# Antibody Fv design against the Pcf11 CID domain

The target was the CID domain of human pre-mRNA cleavage complex 2 protein Pcf11.

Target sequence: AREDACRDYQSSLEDLTFNSKPHINMLTILAEENLPFAKEIVSLIEAQTAKAPSSEKLPVMYLMDSIVKNVGREYLTAFTKNLVATFICVFEKVDENTRKSLFKLRSTWDEIFPLKKLYALDVRVNSLD

Starting Fv, numbered sequentially along each chain: VH: QVQLQESGPGLVKPSETLSLTCTVSGFSVSKHFLHWVRQAPGKGLEWLGVIYYKGRTNYNTPFTSRLTISVDTSKNQFSLKLSSVTAADTAVYYCARPVTRNGDHWGQGTLVTVSS VL: EIVLTQSPDFQSVTPKEKVTITCRASQSVSNGLHWYQQKPDQSPKLLIKHATTLESGIPSRFSGSGSGTDFTLTINSLEAEDAATYYCQQGYDLPYTFGQGTKLEIK

Predicted structure:
């Protein structure tokens, strides 16, 4: 059950290569259906942000955003743990236009993630930008 | 090796139901977005609809009352049914998997003629 | 639904010249715009994915640019084999849509 859910999620996640609203919505629904495995699914998503080619990293960040906003609960806690590291890893490896999109994405998080995490994120982004 | 191949009758009478099957190898129909696209002779490409996870579907607006797309996981196939056909439904019908990291995949297409 | 409008509908071009085909979306599709080539009696063939990414196996004379609503397919130094009909397609939001096509002939 856990292994099958994670394998299926990973397979579909690896096909998320551009900003596809139907695909992100499907993966968000699957995340909600697999709430008991939230830590494992978050780990898969964080790994995908690292291993995806630079041109495919932004859609995965949009998936994280969709899950925290539309499911929340255990996903919010799990994504918060590595939020700064995940965001910075992506920010460092993408082009300037994608960085603008990431900044816009960050601007929607004031009511989502803890302010202390967001402050740490902003300090790191400003030092790299 | 990913392959998709359309099959079904090449001739359908007006007012009847056009029924096509796409046989898939190299991936599971239950885990991907799968579409039908058609092209009337001498015309452009027209997206018909998609089926994806847990049988969710979305159909192009002109077809919502006539189109059914379904999946048979035991045969690794997905199907198109278009009811109440007219000559305007004469086209080459393609099944396809949408763009992924490794590109996309299309069937070879099958011509369906609607004629008495 | 998102309407994609291509320009021109038809173009006759001398070999080795540069060709530019445009696609305008009625609303933003982000980078979810793809370019296809279709030759007579063949399935569409993907050339450019995600607005700008050249598909594996496609000659480097093809390139794509743009994001949001305005997109361009460019063929540098046209070859005879490039005579075909070209379509843009958006995969950003359902229902998916194609442009009306641009037929390219070689003089």
């Amino acid at each position: 059950a856990r292994e099958d859910a994670c394998r299926d999620y990973q397979s579909s996640l690896e096909d998320l290569t551009f900003n596809s609203k139907p695909h992100i919505n499907m993966l968000t629904i699957l995340a909600e259906e697999n709430l008991p495995f939230a830590k494992e699914i978050v780990s898969l998503i964080e790994a995908q942000t690292a291993k995806a080619p630079s041109s495919e990293k932004l859609p995965v960040m949009y998936l994280m955003d969709s899950i925290v906003k539309n499911v929340g609960r255990e996903y919010l806690t799990a994504f918060t743990k590595n939020l700064v590291a995940t965001f910075i890893c992506v920010f460092e490896k993408v082009d300037e236009n994608t960085r603008k999109s990431l900044f816009k994405l960050r601007s929607t998080w004031d009511e989502i993630f803890p302010l202390k995490k967001l402050y740490a994120l902003d300090v790191r982004v400003n030092s790299l930008d | 090796q990913v392959q998709l191949q359309e099959s079904g009758p090449g001739l359908v009478k007006p007012s009847e139901t056009l029924s096509l099957t796409c046989t898939v190898s190299g991936f599971s129909v239950s885990k991907h977005f799968l579409h039908w696209v058609r092209q009337a002779p001498g015309k452009g490409l027209e997206w018909l609809g998609v089926i994806y996870y847990k049988g969710r579907t979305n159909y192009n607006t002109p077809f919502t009352s006539r189109l059914t797309i379904s999946v048979d996981t035991s045969k690794n196939q997905f199907s198109l049914k278009l009811s109440s056909v007219t000559a305007a439904d004469t086209a080459v019908y393609y099944c396809a998997r949408p763009v992924t990291r490794n590109g996309d995949h299309w069937g070879q297409g099958t011509l369906v003629t609607v004629s008495s | 639904e998102i309407v994609l409008t291509q320009s021109p509908d038809f173009q006759s071009v001398t070999p080795k010249e540069k060709v530019t085909i445009t696609c305008r979306a009625s609303q933003s599709v982000s980078n979810g715009l793809h370019w296809y080539q279709q030759k007579p009696d063949q399935s569409p063939k993907l050339l450019i994915k995600h607005a700008t990414t050249l598909e594996s196996g496609i000659p480097s004379r093809f390139s794509g640019s743009g994001s949001g609503t305005d997109f361009t397919l460019t063929i540098n130094s046209l070859e005879a084999e490039d005579a075909a009909t070209y379509y843009c397609q958006q995969g950003y939001d359902l229902p998916y849509t194609f442009g009306q096509g641009t037929k390219l002939e070689i003089k």

All structures and effects on binding were computed by a structure prediction model, and none was measured.

## The acidic patches and the loop around target F18

The first variant, heavy-chain K31R and G55A, scored about level with the starting design, which remained the running best. Arginine kept the lysine's salt bridge to target D8 but lay near the like charge of target R7. Heavy-chain position 55 had no steady contact as either residue.

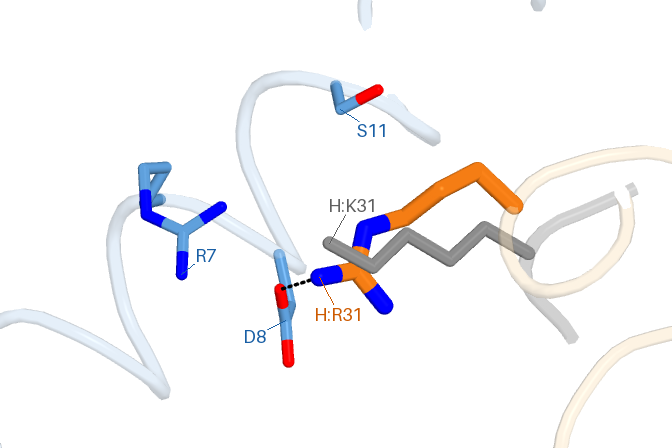
Heavy-chain K31R beside target R7, D8 and S11, with the old side chain gray, the new one orange and target residues blue. The close-ups each come from a single predicted structure, whose polar contacts are dashed; some don't hold up in repeat predictions, and the text doesn't count them.

Heavy-chain H32K with light-chain H34M and H50K raised predicted affinity and became the running best. Light-chain K50 gave up the histidine's contacts with target T17, stayed against F18, and gained a hydrogen bond to S55 and a salt bridge to E56. Light-chain M34 met target F18 as histidine had, but with a flexible, nonpolar side chain suited to an aromatic ring. Heavy-chain K32 had no steady partner here, while heavy-chain R97 gained a salt bridge to target D15. No single change could be credited.

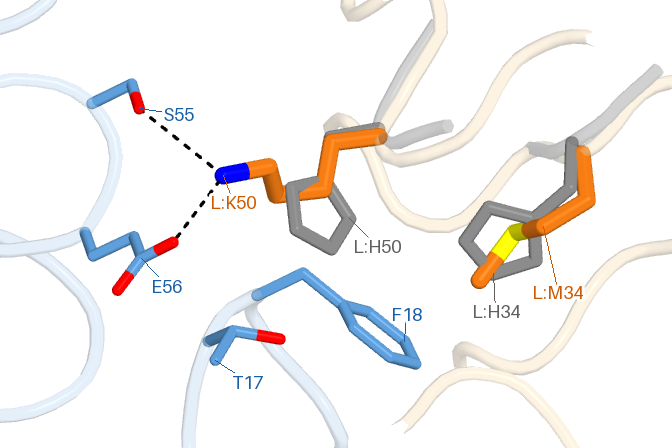
Light-chain H50K and H34M with target T17, F18, S55 and E56.

Heavy-chain R97K and R101K outperformed the running best in silico and were carried forward. K97 lost the salt bridge to target D15. R101 had hydrogen-bonded to the backbone of target E14 and paired with E56, whereas K101 paired with the E14 side chain. With light-chain hydrogen bonds to target N19 and S55 also gone, the contacts did not explain the gain.

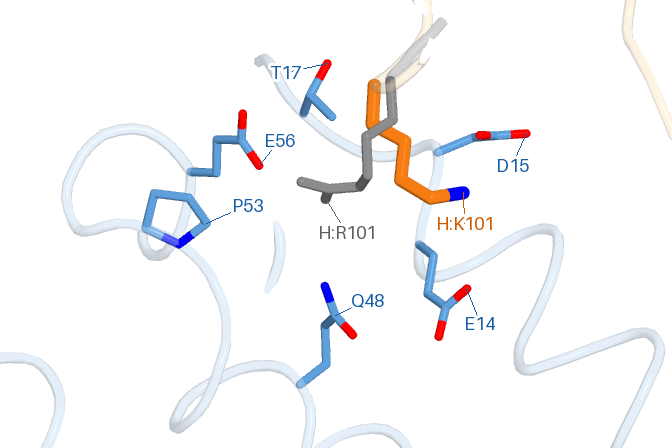
Heavy-chain R101K among target E14, D15, T17 and E56.

Heavy-chain T57I, T100Y and K101R left predicted affinity about the same and were not kept. Arginine traded the salt bridge with target E14 for one with E56, also reaching T17 and the E14 backbone. Y100 rested on target D15 as threonine had, and I57 stayed out of the interface.

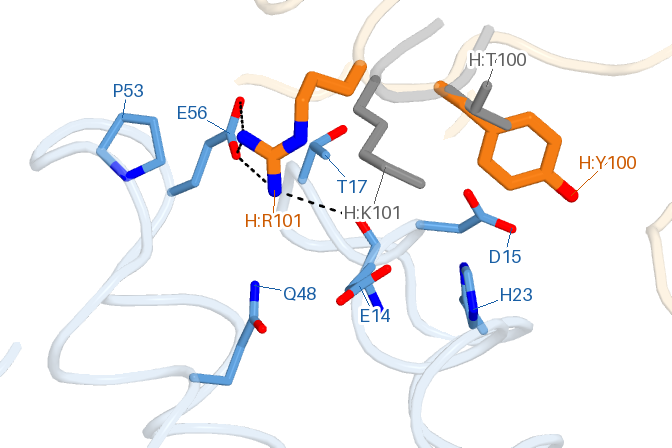
Heavy-chain K101R and T100Y near target E14, D15, T17 and E56.

## The helix from target P22 to E33 and its surroundings

The calculation disfavored heavy-chain Y53S, R56I and T100Y. Y53 had covered target M26 and L30, which serine hardly reached. I56 kept contact with target I29 but could not pair with E33, and heavy-chain K54 lost its bridge to that glutamate too. Y100 shifted from target D15 to F18. Reduced hydrophobic cover and lost charge pairing were both plausible causes.

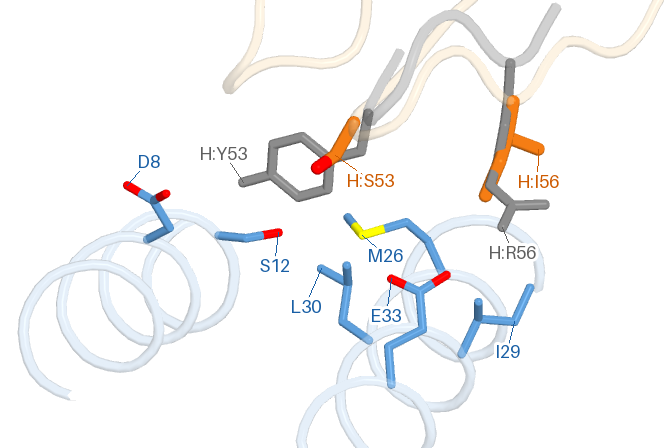
Heavy-chain Y53S and R56I facing target M26, I29, L30 and E33.

With heavy-chain K32S and F33Q and light-chain M34V, predicted affinity was far lower. F33 had lain across target P22, H23 and M26, while glutamine offered only a hydrogen bond to H23. Serine lost the salt bridge that K32 made to target D15 in the running best, and valine fell short of target F18. Stripping nonpolar contact from the center probably cost more than new hydrogen bonds returned.

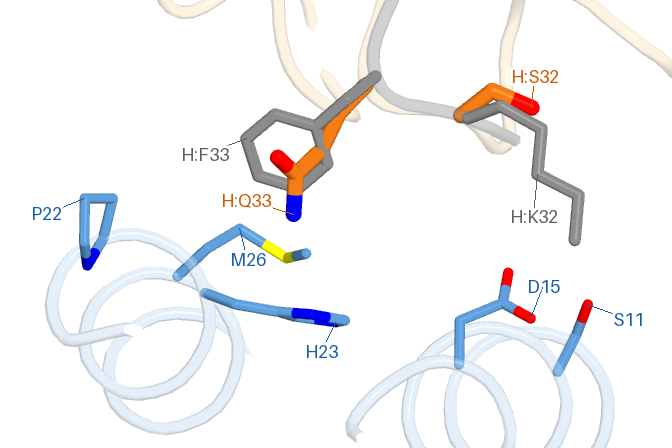
Heavy-chain F33Q and K32S with target D15, P22, H23 and M26.

Heavy-chain K31H and Y53L with light-chain M34Y scored far below the running best. H31 replaced the salt bridge to target D8 with a hydrogen bond, and its backbone bonded to target S12. L53 touched target M26, I29 and L30, and Y34 still met target F18. The contacts did little to explain so large a drop, though the lost charge or tyrosine's bulk may have mattered.

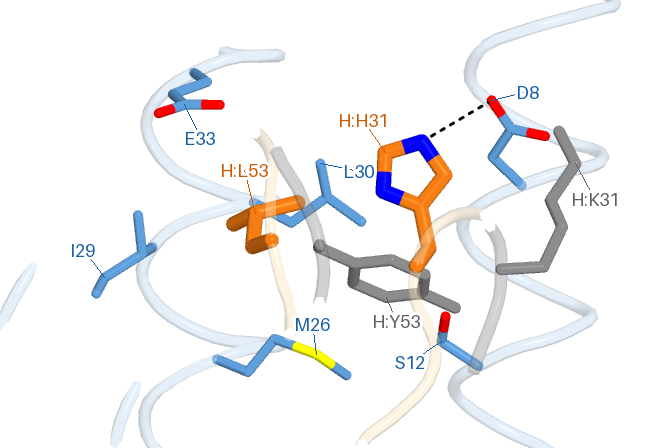
Heavy-chain Y53L and K31H near target D8, S12, M26, I29 and L30.

Heavy-chain R56Y with light-chain S30D and G91A scored slightly above the running best and replaced it. D30 turned a glancing contact with target N19 into a closer, hydrogen-bonded one, and the new methyl group of A91 settled against target F18. Y56 only grazed target I29 and E33, giving up arginine's salt bridge. A snugger fit on the loop may have just outweighed the loss on the helix.

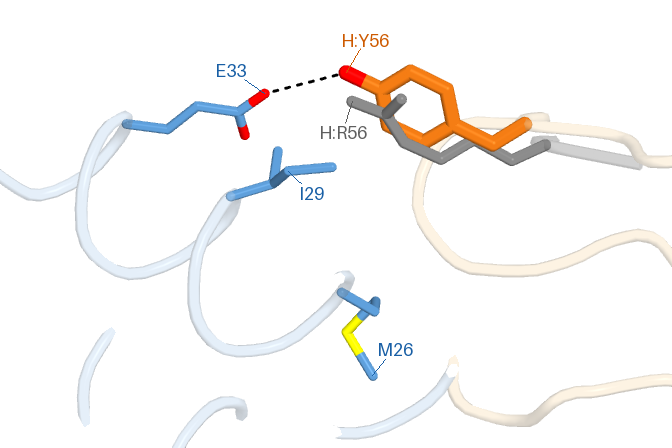
Heavy-chain R56Y beside target M26, I29 and E33.

## Target E56 and the stretch from E14 to P22

Heavy-chain K32Y and K101R with light-chain K50H made little difference in silico, and the running best stood. Y32 lost the salt bridge to target D15, and H50 lost the one to target E56 while staying on T17 and F18. Heavy-chain K101 by now only brushed the target, whereas arginine engaged target T17, E56 and the E14 backbone, perhaps offsetting those losses.

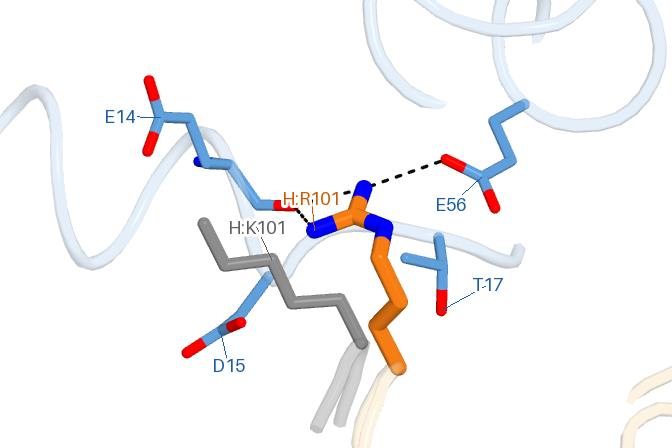
Heavy-chain K101R with target E14, D15, T17 and E56.

A variant carrying heavy-chain K101Q and light-chain G32K and K50N was far less likely to bind, by the model. The complex could not be placed reliably, so its contacts were unknown. In the running best, light-chain G32 sat at the edge of target F18, and light-chain K50 contacted target T17, F18 and E56. Crowding at the glycine site and loss of the salt bridge to target E56 were possible causes.

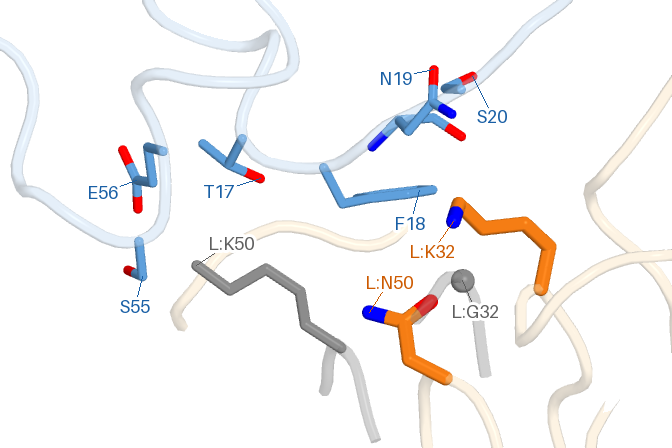
Light-chain K50N and G32K near target T17, F18, N19 and E56.

Heavy-chain K31R and K101R with light-chain M34H underperformed in silico. R31 preserved the salt bridge to target D8, and R101 again reached target E14, T17 and E56. However, H34 only skimmed target F18, light-chain D30 eased away from target N19, and light-chain K50 left target T17. A looser hold on that loop may have contributed.

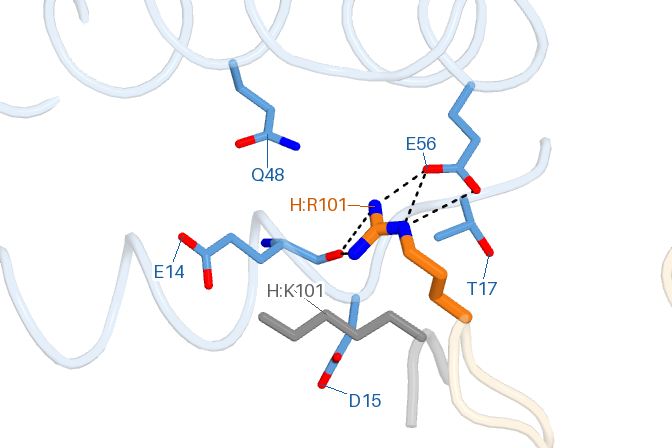
Heavy-chain K101R among target E14, D15, T17, Q48 and E56.

Predicted affinity was essentially unchanged by light-chain K50H and Y92F, and neither was adopted. F92 reproduced tyrosine's contacts with target N19 and K21, including the backbone-to-backbone hydrogen bond, suggesting that the hydroxyl was dispensable. H50 again stayed on target T17 and F18 without bridging to E56, so that salt bridge did not appear essential.

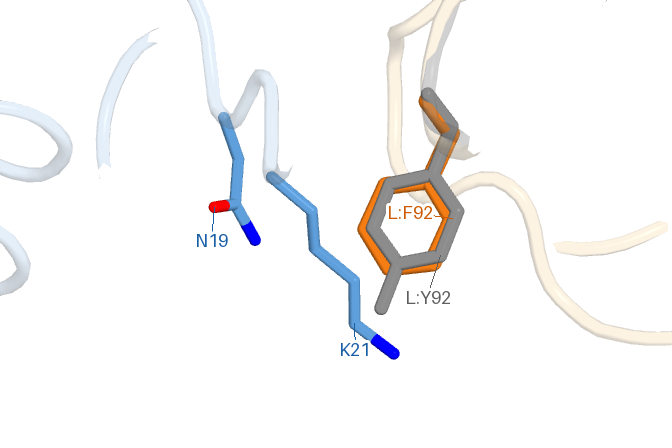
Light-chain Y92F against target N19 and K21.

Heavy-chain T100K and K101R lowered predicted affinity. K100 remained against target D15 and added a hydrogen bond to H23, while R101 made its usual contacts. The only loss was between light-chain K50 and target T17, so the contacts gave no clear explanation. Because R101 had been tolerated in other variants, suspicion fell on the longer, charged side chain at position 100.

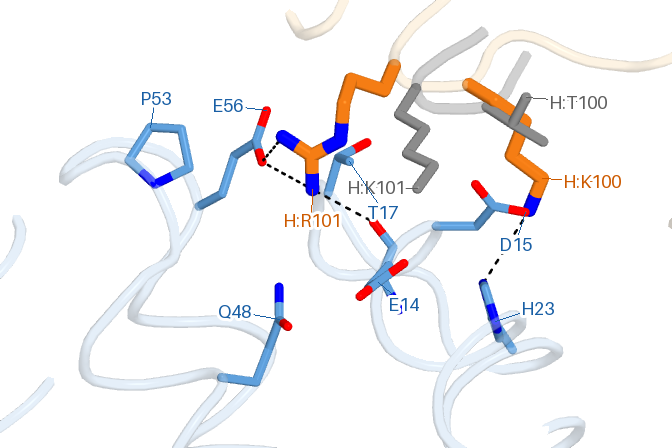
Heavy-chain K101R and T100K with target E14, D15, H23 and E56.

Light-chain M34H and L94E were strongly disfavored by the calculation. H34 still touched target F18, and E94 still touched target P22, but a carboxylate now faced the nonpolar proline ring in place of leucine. Heavy-chain F33 also lost contact with target M26. Shielding a charge from water without a partner is costly, which made L94E the likelier cause, although it was not tested alone.

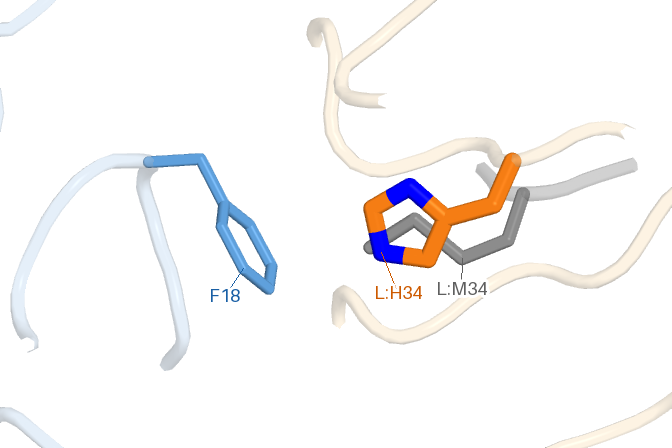
Light-chain M34H beside target F18.

Heavy-chain K101R with light-chain M34H scored on a par with the running best and was not retained. Histidine maintained contact with target F18, and arginine paired with target E56. The earlier variant that also carried heavy-chain K31R had fared worse, which suggested a cost for R31 in this background despite its apparent neutrality at the start.

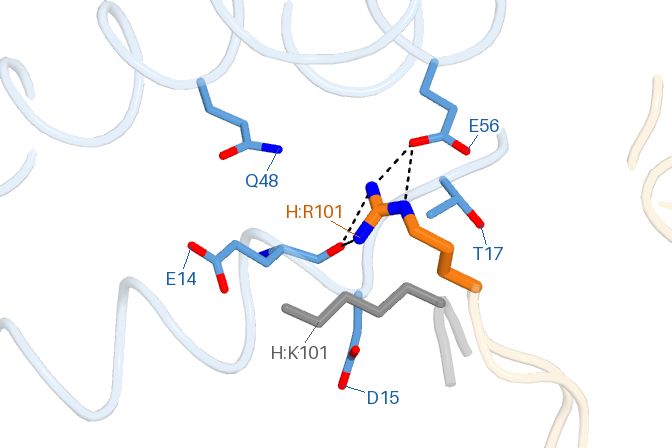
Heavy-chain K101R facing target E14, T17 and E56.

Pairing heavy-chain T100S with light-chain M34H made binding less likely, by the model. Serine, lacking threonine's methyl group, scarcely reached target D15, and heavy-chain Y52 came off target M26. H34 remained on target F18. The smaller side chain may have been responsible, though a cost from histidine could not be excluded.

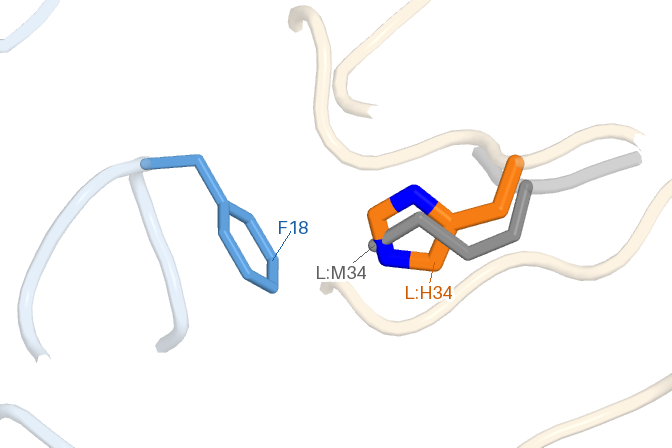
Light-chain M34H with target F18.

## The aromatic residues over target M26

Heavy-chain Y53W with light-chain M34V scored below the running best. Tryptophan retained tyrosine's contacts with target M26 and L30 and extended to D8. Valine once more failed to reach target F18, the most evident loss, and the larger ring elsewhere apparently did not make up for it.

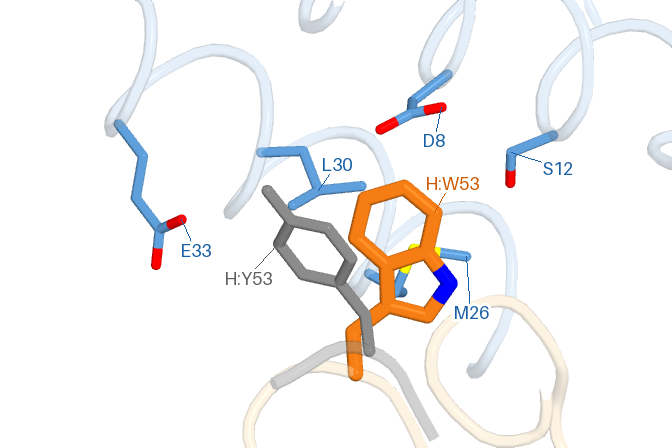
Heavy-chain Y53W over target D8, M26 and L30.

Predicted affinity was lower with heavy-chain Y52F, T100N and K101Y. F52 kept target M26 and added I29, N100 stayed on target D15, and Y101 lay against target T17 and E56 with no charge to complement that acidic patch. Heavy-chain Y53 lost target M26, and the light chain loosened around target T17 and N19. These effects could not be separated.

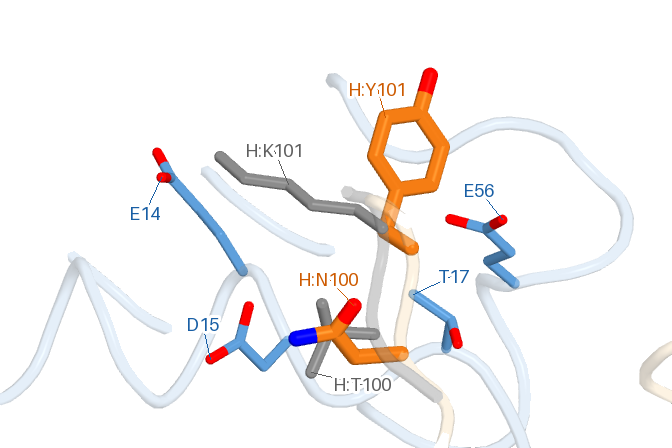
Heavy-chain K101Y and T100N near target E14, D15, T17 and E56.

## The interface as a whole

The best design carried heavy-chain H32K, R56Y, R97K and R101K with light-chain S30D, H34M, H50K and G91A. Its predicted affinity was far higher than that of the start, and its interface was modelled with moderate confidence.

Final Fv: VH: QVQLQESGPGLVKPSETLSLTCTVSGFSVSKKFLHWVRQAPGKGLEWLGVIYYKGYTNYNTPFTSRLTISVDTSKNQFSLKLSSVTAADTAVYYCAKPVTKNGDHWGQGTLVTVSS VL: EIVLTQSPDFQSVTPKEKVTITCRASQSVDNGLMWYQQKPDQSPKLLIKKATTLESGIPSRFSGSGSGTDFTLTINSLEAEDAATYYCQQAYDLPYTFGQGTKLEIK

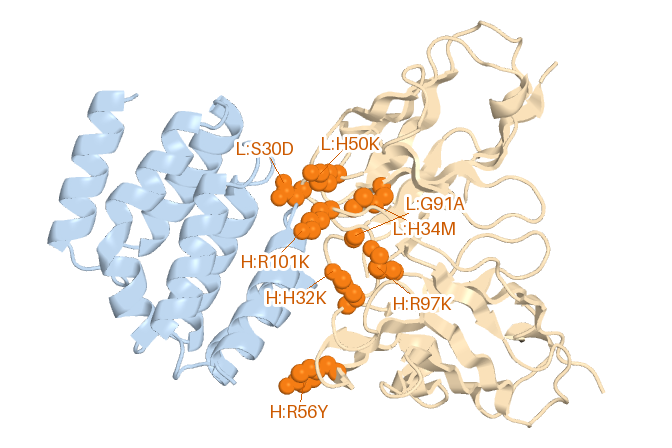
The final complex, with the target pale blue, the binder pale orange and side chains that differ from the start as orange spheres.

The predictions favored a largely nonpolar center, though every variant combined changes, so preferences at single positions remained inferences. Target F18 was best enclosed by light-chain M34, a small A91 and K50, with histidine tolerated at position 50 and only sometimes at 34. The target helix bearing P22, H23, M26 and L30 suited aromatic rings at heavy-chain 33, 52 and 53 and leucine at light-chain 94. Either tyrosine or phenylalanine at light-chain 92 served against target N19 and K21.

Around that center, the calculation favored complementary polar groups: heavy-chain lysines 31, 32 and 54 opposite target D8, D15 and E33, and light-chain aspartates 30 and 93 opposite target N19 and K21. Nothing tried improved on heavy-chain T100 or K101, even though arginine at 101 made more contacts.

The changes to avoid, on these predictions, were small or polar replacements at heavy-chain 33 and 53, valine or tyrosine at light-chain 34, a long charged side chain at light-chain 32, and an acid at light-chain 94.